The target is a cupin from Bacillota, possibly one domain of a larger protein. Its binding site combines a strand surface, rich in aromatic and aliphatic side chains, with the surrounding loops. The binder is a 94-residue minibinder.

Target sequence: MSIEPEVTIARKKDGLRLTSSNDVFVVEPLFQTHGSMEFYRGYIQPLGQYFSEAHQHGVIEYVTVMAGRLTVEVDGNTYHLDEHDSIRFRADRSHKYVNPSETLTILHFVISYNNR

Starting binder sequence: MKSSEELVREIEEILARTGGKNFSPAQIERLYELFDQLMRMEPSPEEIEARLEQLKEIYKKYFGGPGGPRPMMFLNLLIFLLKKVNQNRARRRR

Predicted complex (target, then binder):
């Protein structure tokens, strides 16, 4: 029987870094609850962009800009976010992240499963 | 039975045949078996680090980034191995 700790810490120095094939988008998984949610820190290089295929049905994605700026393209619409802005969208469709500036963009994002 | 390198090679062979998606039930079962074998092994600290880096490159090649549909246990395997690397480094420094 597993033990669920009350407190866990994701230390930066001990983290996993996963890089997109074009090296533009880097993610660091912070926390995962199987079948429920995944929580990440992300980095997008200056003027970089990342295309994401649709997630499974019912997935919702929440993104907060921790530093820099972010443009999100989803369902043929474009949404521009400044630092500390947040967006929530249905991620069971393709979407794109764009860093429109010449500085690094830092994000926190959560992928939530089992919505509905 | 197999070396850690051979196990990771078989994982990549399955990913190459499937493109990292649309796995058959038999392929899913085989992936679970390979992951379990890797998690039960006690290779040297250097071997663990090499396999972690190898699996990170496989992830980059076949999954391309976060958040897409993929076997969740691949991410869990990466995290498991990273924890072992971090534990080994901490022991050597203390």

The target's strands contribute F25, V27, P29, Q32, E38, Y40, Y50, F109, I111 and Y113, and its loops contribute D14 to S21, D23, G35, E53, H55 and Q56. The binder meets them mainly with helix 3, helix 4 and the loop between. All structures and binding effects here are computed, and none is measured. Each trial modifies the best design so far, called the template.

In trial 1, K56Q and L75S are modeled together, and the complex is predicted to be strongly destabilized. In the template, K56 of helix 3 rests against target L16, and L75 of helix 4 against target P29 and Q32. The variant has no reliable docked arrangement, so its contacts cannot be read. Serine removes most of a hydrophobic side chain and glutamine removes a charge, but their effects cannot be separated. The starting design remains the template.

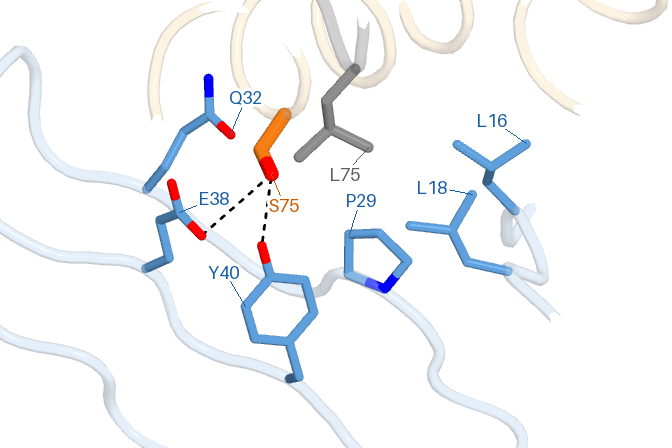
L75S near target P29, Q32 and E38, with the old side chain gray, the new one orange and target residues blue. Only one of the repeated predictions is pictured each time, with dashes for its possible hydrogen bonds; the description keeps to bonds found in a majority of the models.

Trial 2 examines Y59W. Predicted binding is enhanced by it. Both rings lie against target L18 from helix 3, and the larger indole plausibly covers that leucine better. Elsewhere, binder P66 adds contact with target I111. The gain comes even though binder G67 loses its backbone hydrogen bond to target H55, and binder R70 loses its salt bridge to target E38 and hydrogen bond to target Y40. W59 enters the template.

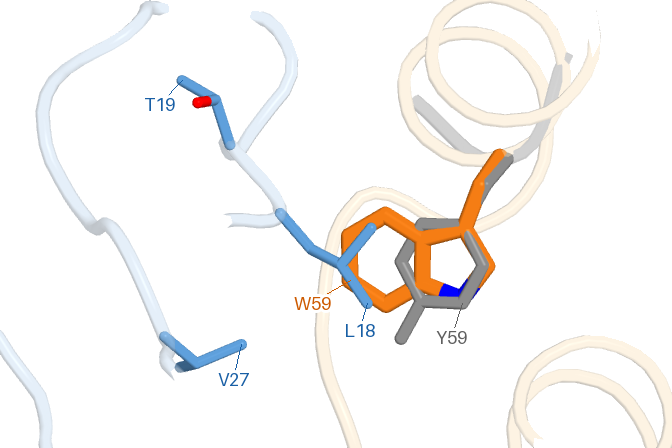
Y59W beside target L18, T19 and V27.

The outcome of M72R, in trial 3, is a predicted gain in binding. The helix 4 methionine touches target E38 and Y113, while the arginine keeps only Y113. Arginine can lay its long side chain along an aromatic ring and might benefit from the nearby acid, although no salt bridge appears. Binder G65 gains a backbone hydrogen bond to target Y50, and binder L75 and I79 pick up target E38 and P29, respectively, while binder L78 leaves target L16. The benefit may come from this broader resettling. R72 is carried forward.

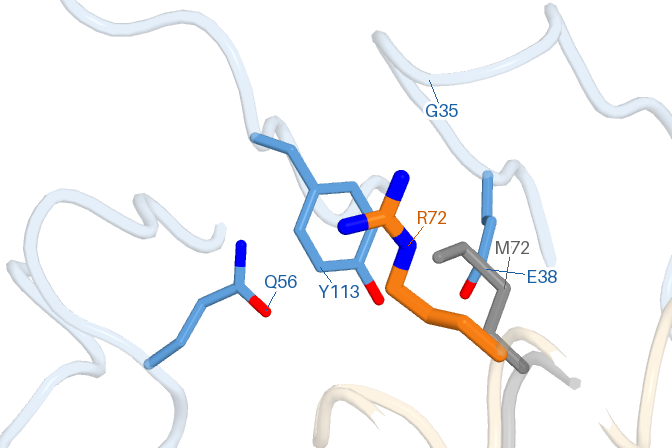
M72R among target G35, E38, Q56 and Y113.

When R93A is modeled in trial 4, the complex is essentially unaffected. R93, at the end of helix 4, sits near the like charge of target K13, and alanine makes no lasting contact. Any repulsion relieved at this probably solvent-exposed edge seems too weak to matter. The template keeps R93.

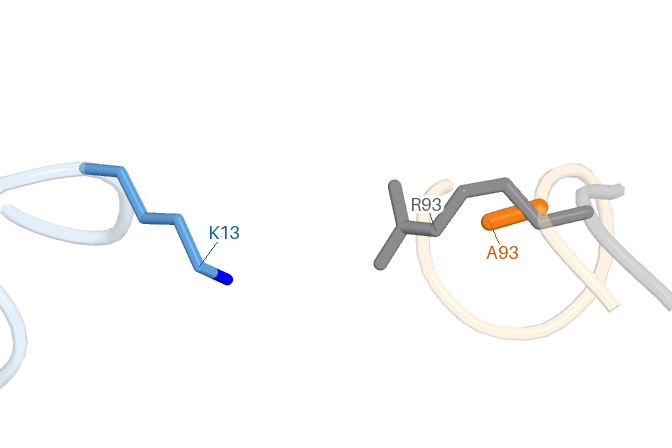
R93A near target K13.

Trial 5 examines L52S. Predicted binding is diminished by it. L52 in helix 3 only grazes target L16, and serine has no persistent partner. Binder R70 recovers its bonds to target E38 and Y40 and binder L75 reaches target Q32, while binder N86 stops packing against target D14. These shifts do not readily explain the loss, and the leucine may instead support the binder's own fold. L52 stays.

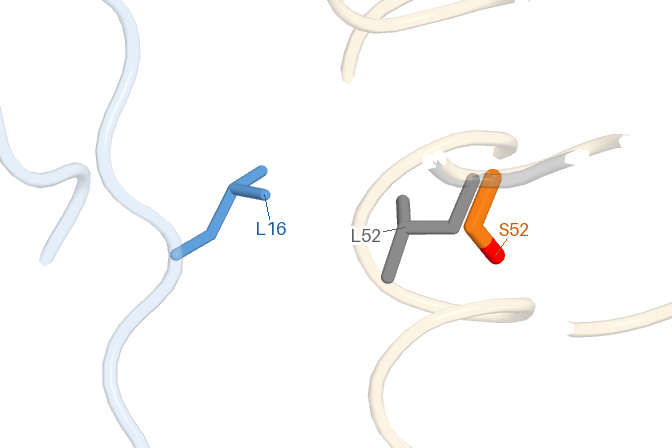
L52S beside target L16.

The outcome of W59M with G68K, in trial 6, is a large predicted loss of binding. In the template, W59 covers target L18, and the loop residue G68 lightly brushes target H55 and Y113. The variant cannot be placed on the target with confidence. Losing the broad ring could be responsible, as could forcing a long, charged side chain into a close-fitting loop. Neither replacement is kept.

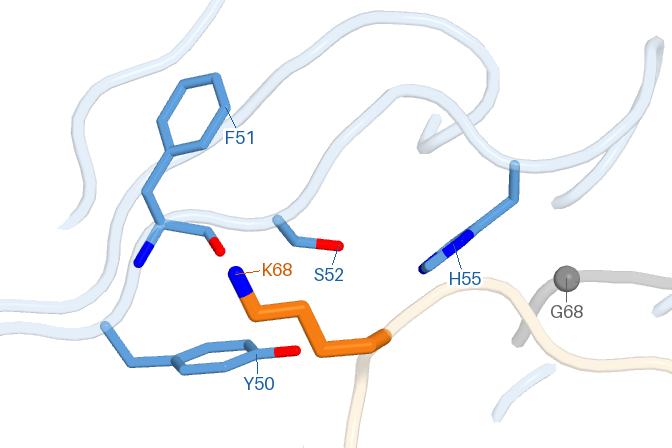
G68K near target Y50, F51, S52 and H55, with the variant laid onto the earlier design's pose.

When G65I is modeled in trial 7, the complex is destabilized. Isoleucine preserves the loop's backbone hydrogen bond to target Y50 and adds packing against target F25, V27 and Y50. However, neighboring P66 loses target F109 and I111, and binder L75 loses target E38, although binder L78 regains target L16. The new side chain seems to earn its contacts by displacing the proline from its hydrophobic seat. The template retains glycine.

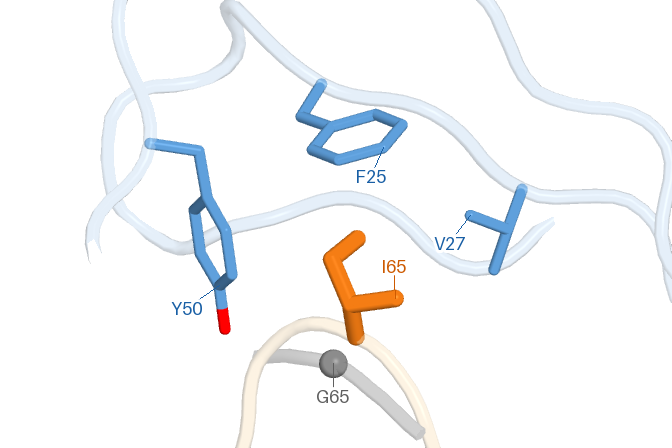
G65I against target F25, V27 and Y50.

Trial 8 examines L75M with L82Y, both in helix 4. Predicted binding is diminished by the pair. M75 keeps target P29 but trades E38 for L18 and Y40. Y82 keeps the leucine's contacts with target G15 and L16, adds D14, and hydrogen-bonds to the backbone of D14 and G15. Binder K56 gains target L18, while binder N86 no longer packs against target D14. The added contacts do not account for the decline, and neither replacement can be blamed alone. Both leucines stay.

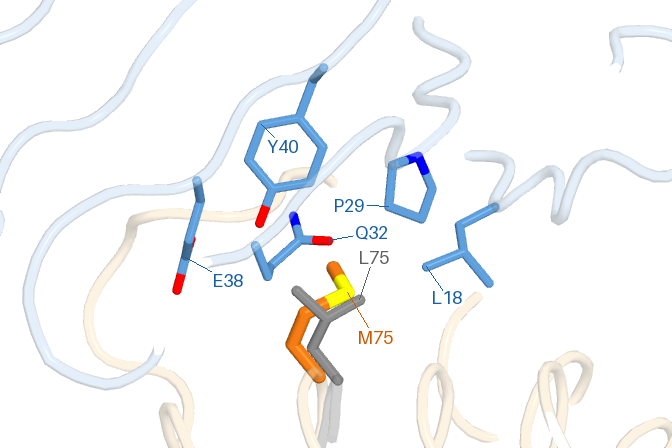
L75M among target L18, P29, Q32, E38 and Y40.

The outcome of G65K with I79M, in trial 9, is a predicted loss of binding. K65 retains the backbone bond to target Y50, lies against target F25, Y50 and Y97, and forms a salt bridge with target E61 and a hydrogen bond with target H95. In helix 4, M79 keeps target P29 but lacks the isoleucine's contact with Q32. Binder L75 loses both target P29 and E38, which may outweigh the lysine's new interactions, though either replacement could cause it. The template is unchanged.

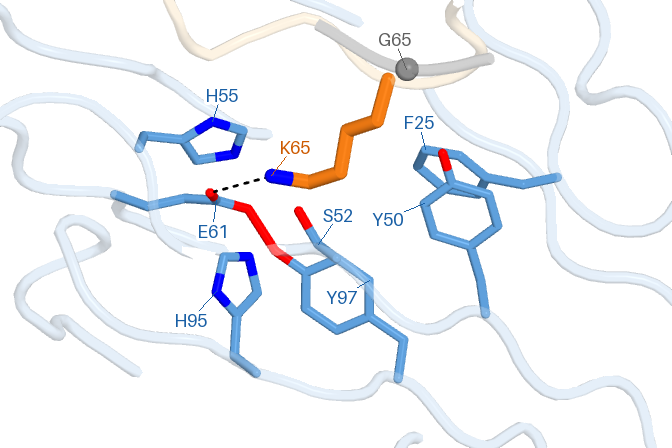
G65K among target F25, Y50, E61, H95 and Y97.

When F63G is modeled in trial 10, the complex is destabilized. F63, in helix 3, makes only glancing contact with target Y50. Glycine forms a backbone hydrogen bond to that tyrosine, and binder L78 regains target L16, so the contacts do not explain the result. Replacing a large ring with flexible glycine may loosen the helix leading into the binding loop. F63 is retained.

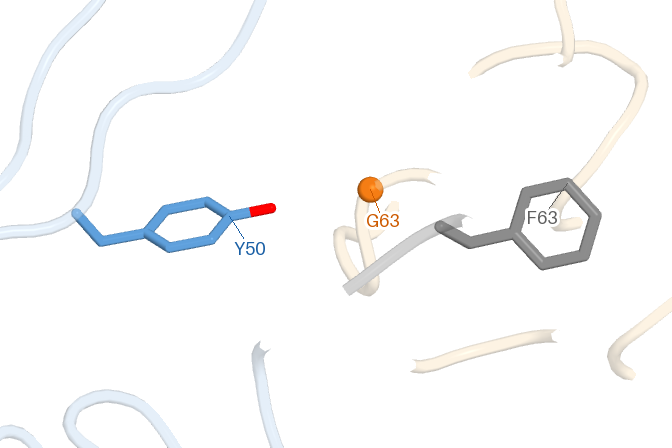
F63G beside target Y50.

Trial 11 examines P66I with I79V. Predicted binding is diminished by them. I66 touches the same target residues as the proline, V27, Y40, F109 and I111, but binder G65 loses its backbone bond to target Y50. The shorter V79 loses target P29 and scarcely reaches Q32. A less rigid loop and thinner packing from helix 4 are both plausible causes. Neither replacement is adopted.

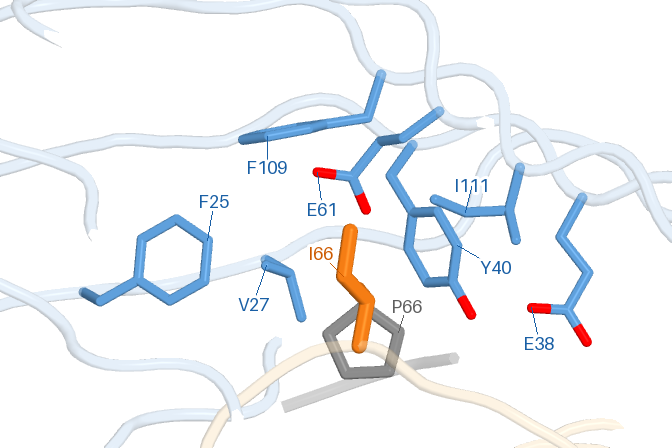
P66I among target V27, Y40, F109 and I111.

The outcome of the reversion W59Y, in trial 12, is a predicted loss of binding. Tyrosine still contacts target L18, but binder L75 loses target E38 and binder I79 loses target P29. New contacts from binder G64, R72 and L78, to target Y50, E38 and L16 respectively, evidently do not compensate. This agrees with trial 2 and suggests that the larger ring also helps seat helix 4. W59 stays.

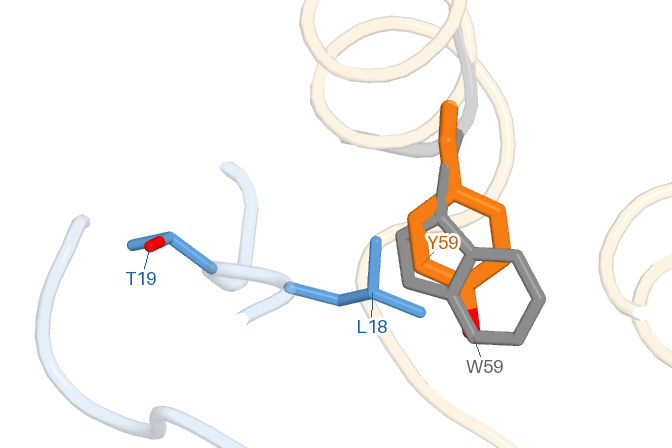
W59Y beside target L18 and T19.

When L75T is modeled in trial 13, the complex is strongly destabilized. Threonine keeps target P29 but loses E38, while binder L78 regains target L16. Short, polar and branched near the backbone, threonine probably fills this space poorly and suits the helix less well. This single replacement isolates the importance of L75 and makes L75S a likely contributor in trial 1. The template keeps leucine.

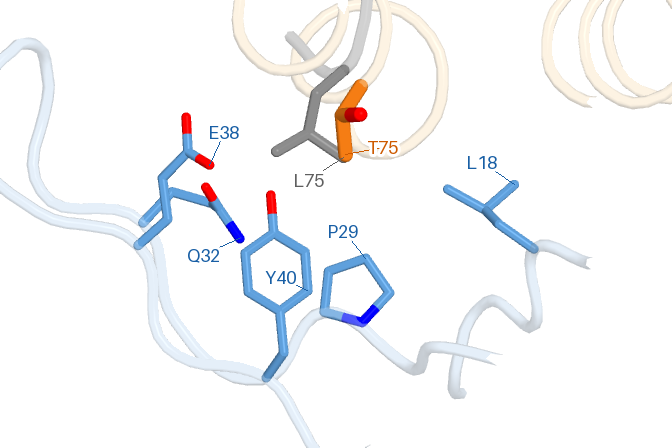
L75T among target L18, P29, Q32, E38 and Y40.

Trial 14 examines W59T with G64H. Predicted binding is greatly diminished by the pair. T59 still touches target L18, with much less surface to offer. G64 skims target T19, S20, F25 and Y50, whereas H64 skims Y50, S52 and H55. Binder G67 and R70 recover their original polar bonds, but binder L78 loses target L18 and binder I79 loses target P29. The binder appears to shift at the cost of hydrophobic packing, and either replacement could drive that. Both are discarded.

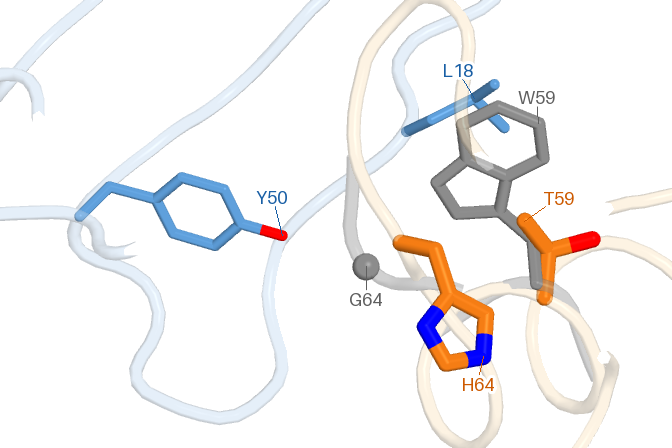
G64H and W59T near target Y50 and L18, with the old binder laid onto the new pose.

The outcome of P69E with L78A, in trial 15, is a predicted gain in binding. At the start of helix 4, P69 hardly meets target Q56, whereas E69 packs against it and forms a backbone hydrogen bond. Unlike proline, glutamate has a backbone NH available for such bonding. A78 gives up the leucine's contact with target L18 and only grazes L16. Binder G67 regains its bond to target H55, and binder R72 packs against target E38. The smaller alanine may let the helix settle, but the credit belongs to the pair, and both enter the template.

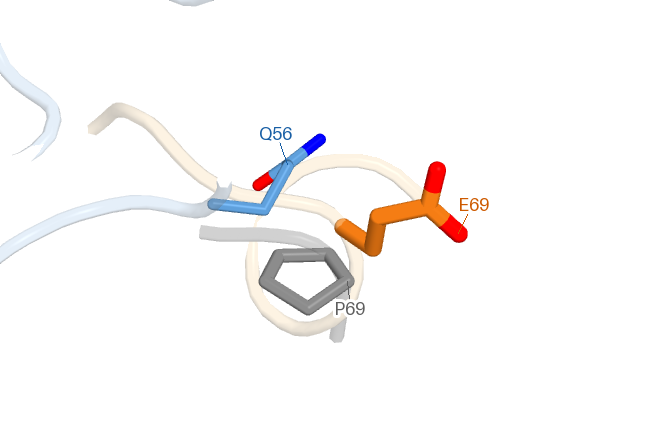
P69E beside target Q56.

When G65E is modeled in trial 16, the complex is strongly destabilized. Glutamate lies against target F25, Y50 and S52 and hydrogen-bonds to S52. However, the backbone bonds from binder positions 65, 67 and 69, to target Y50, H55 and Q56 respectively, all disappear, and binder P66 loses target F25. Together with trials 7 and 9, this suggests that a side chain here disturbs the fit around it, whatever contacts it adds. G65 stays.

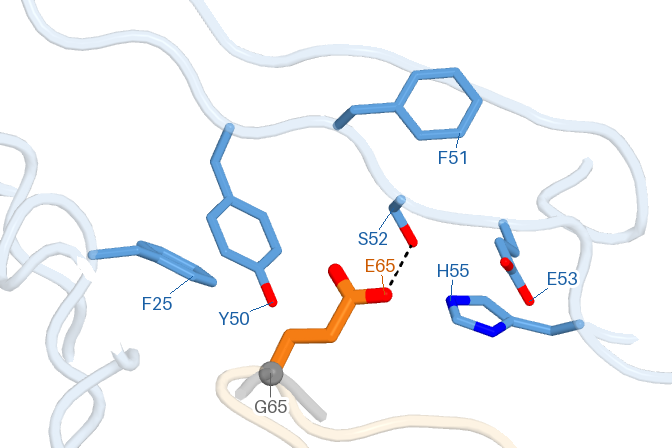
G65E among target F25, Y50, S52 and H55.

The best design overall comes from trial 15 and carries Y59W, P69E, M72R and L78A. It is predicted to bind far better than the starting design, with a confidently modeled interface.

Final binder sequence: MKSSEELVREIEEILARTGGKNFSPAQIERLYELFDQLMRMEPSPEEIEARLEQLKEIWKKYFGGPGGERPRMFLNLAIFLLKKVNQNRARRRR

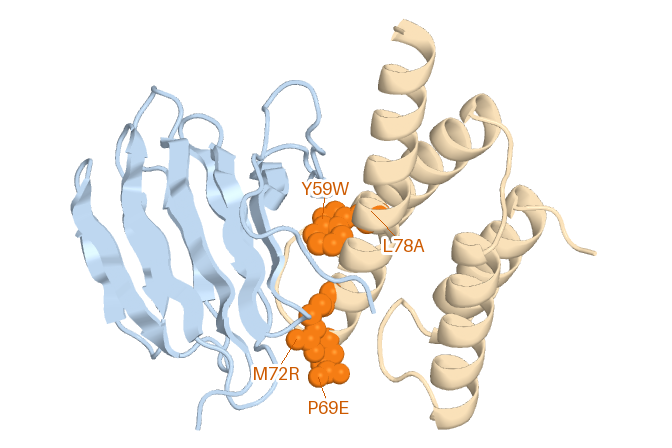
The whole final complex, with the target pale blue, the binder pale orange and side chains that differ from the start shown as orange spheres.

For this target, the predictions favor a large aromatic at binder position 59, with tryptophan over tyrosine against target L18, and leucine at 75 against target P29 and E38. Arginine is preferred to methionine at 72, beside target E38 and Y113, and E69 is favored in combination with a small A78. The modeled loop seats P66 on target F25, V27, Y40, F109 and I111, while glycines 65, 67 and 68 make backbone hydrogen bonds to target Y50, H55 and Y113. Binder I79 on target P29, and K56 and L82 on target L16, extend the packing, although none is tested alone. Polar links from binder K21, K60 and N86 to target E53, D23 and D14 remain untested.

The predictions argue against side chains at binder position 65, short polar residues at 75, and stripping down L52 or F63 despite their slight contact with the target. Removing the charge at 93 brings no predicted benefit. Additional contacts are not favored when they come at the expense of the loop's fit or the packing of helix 4.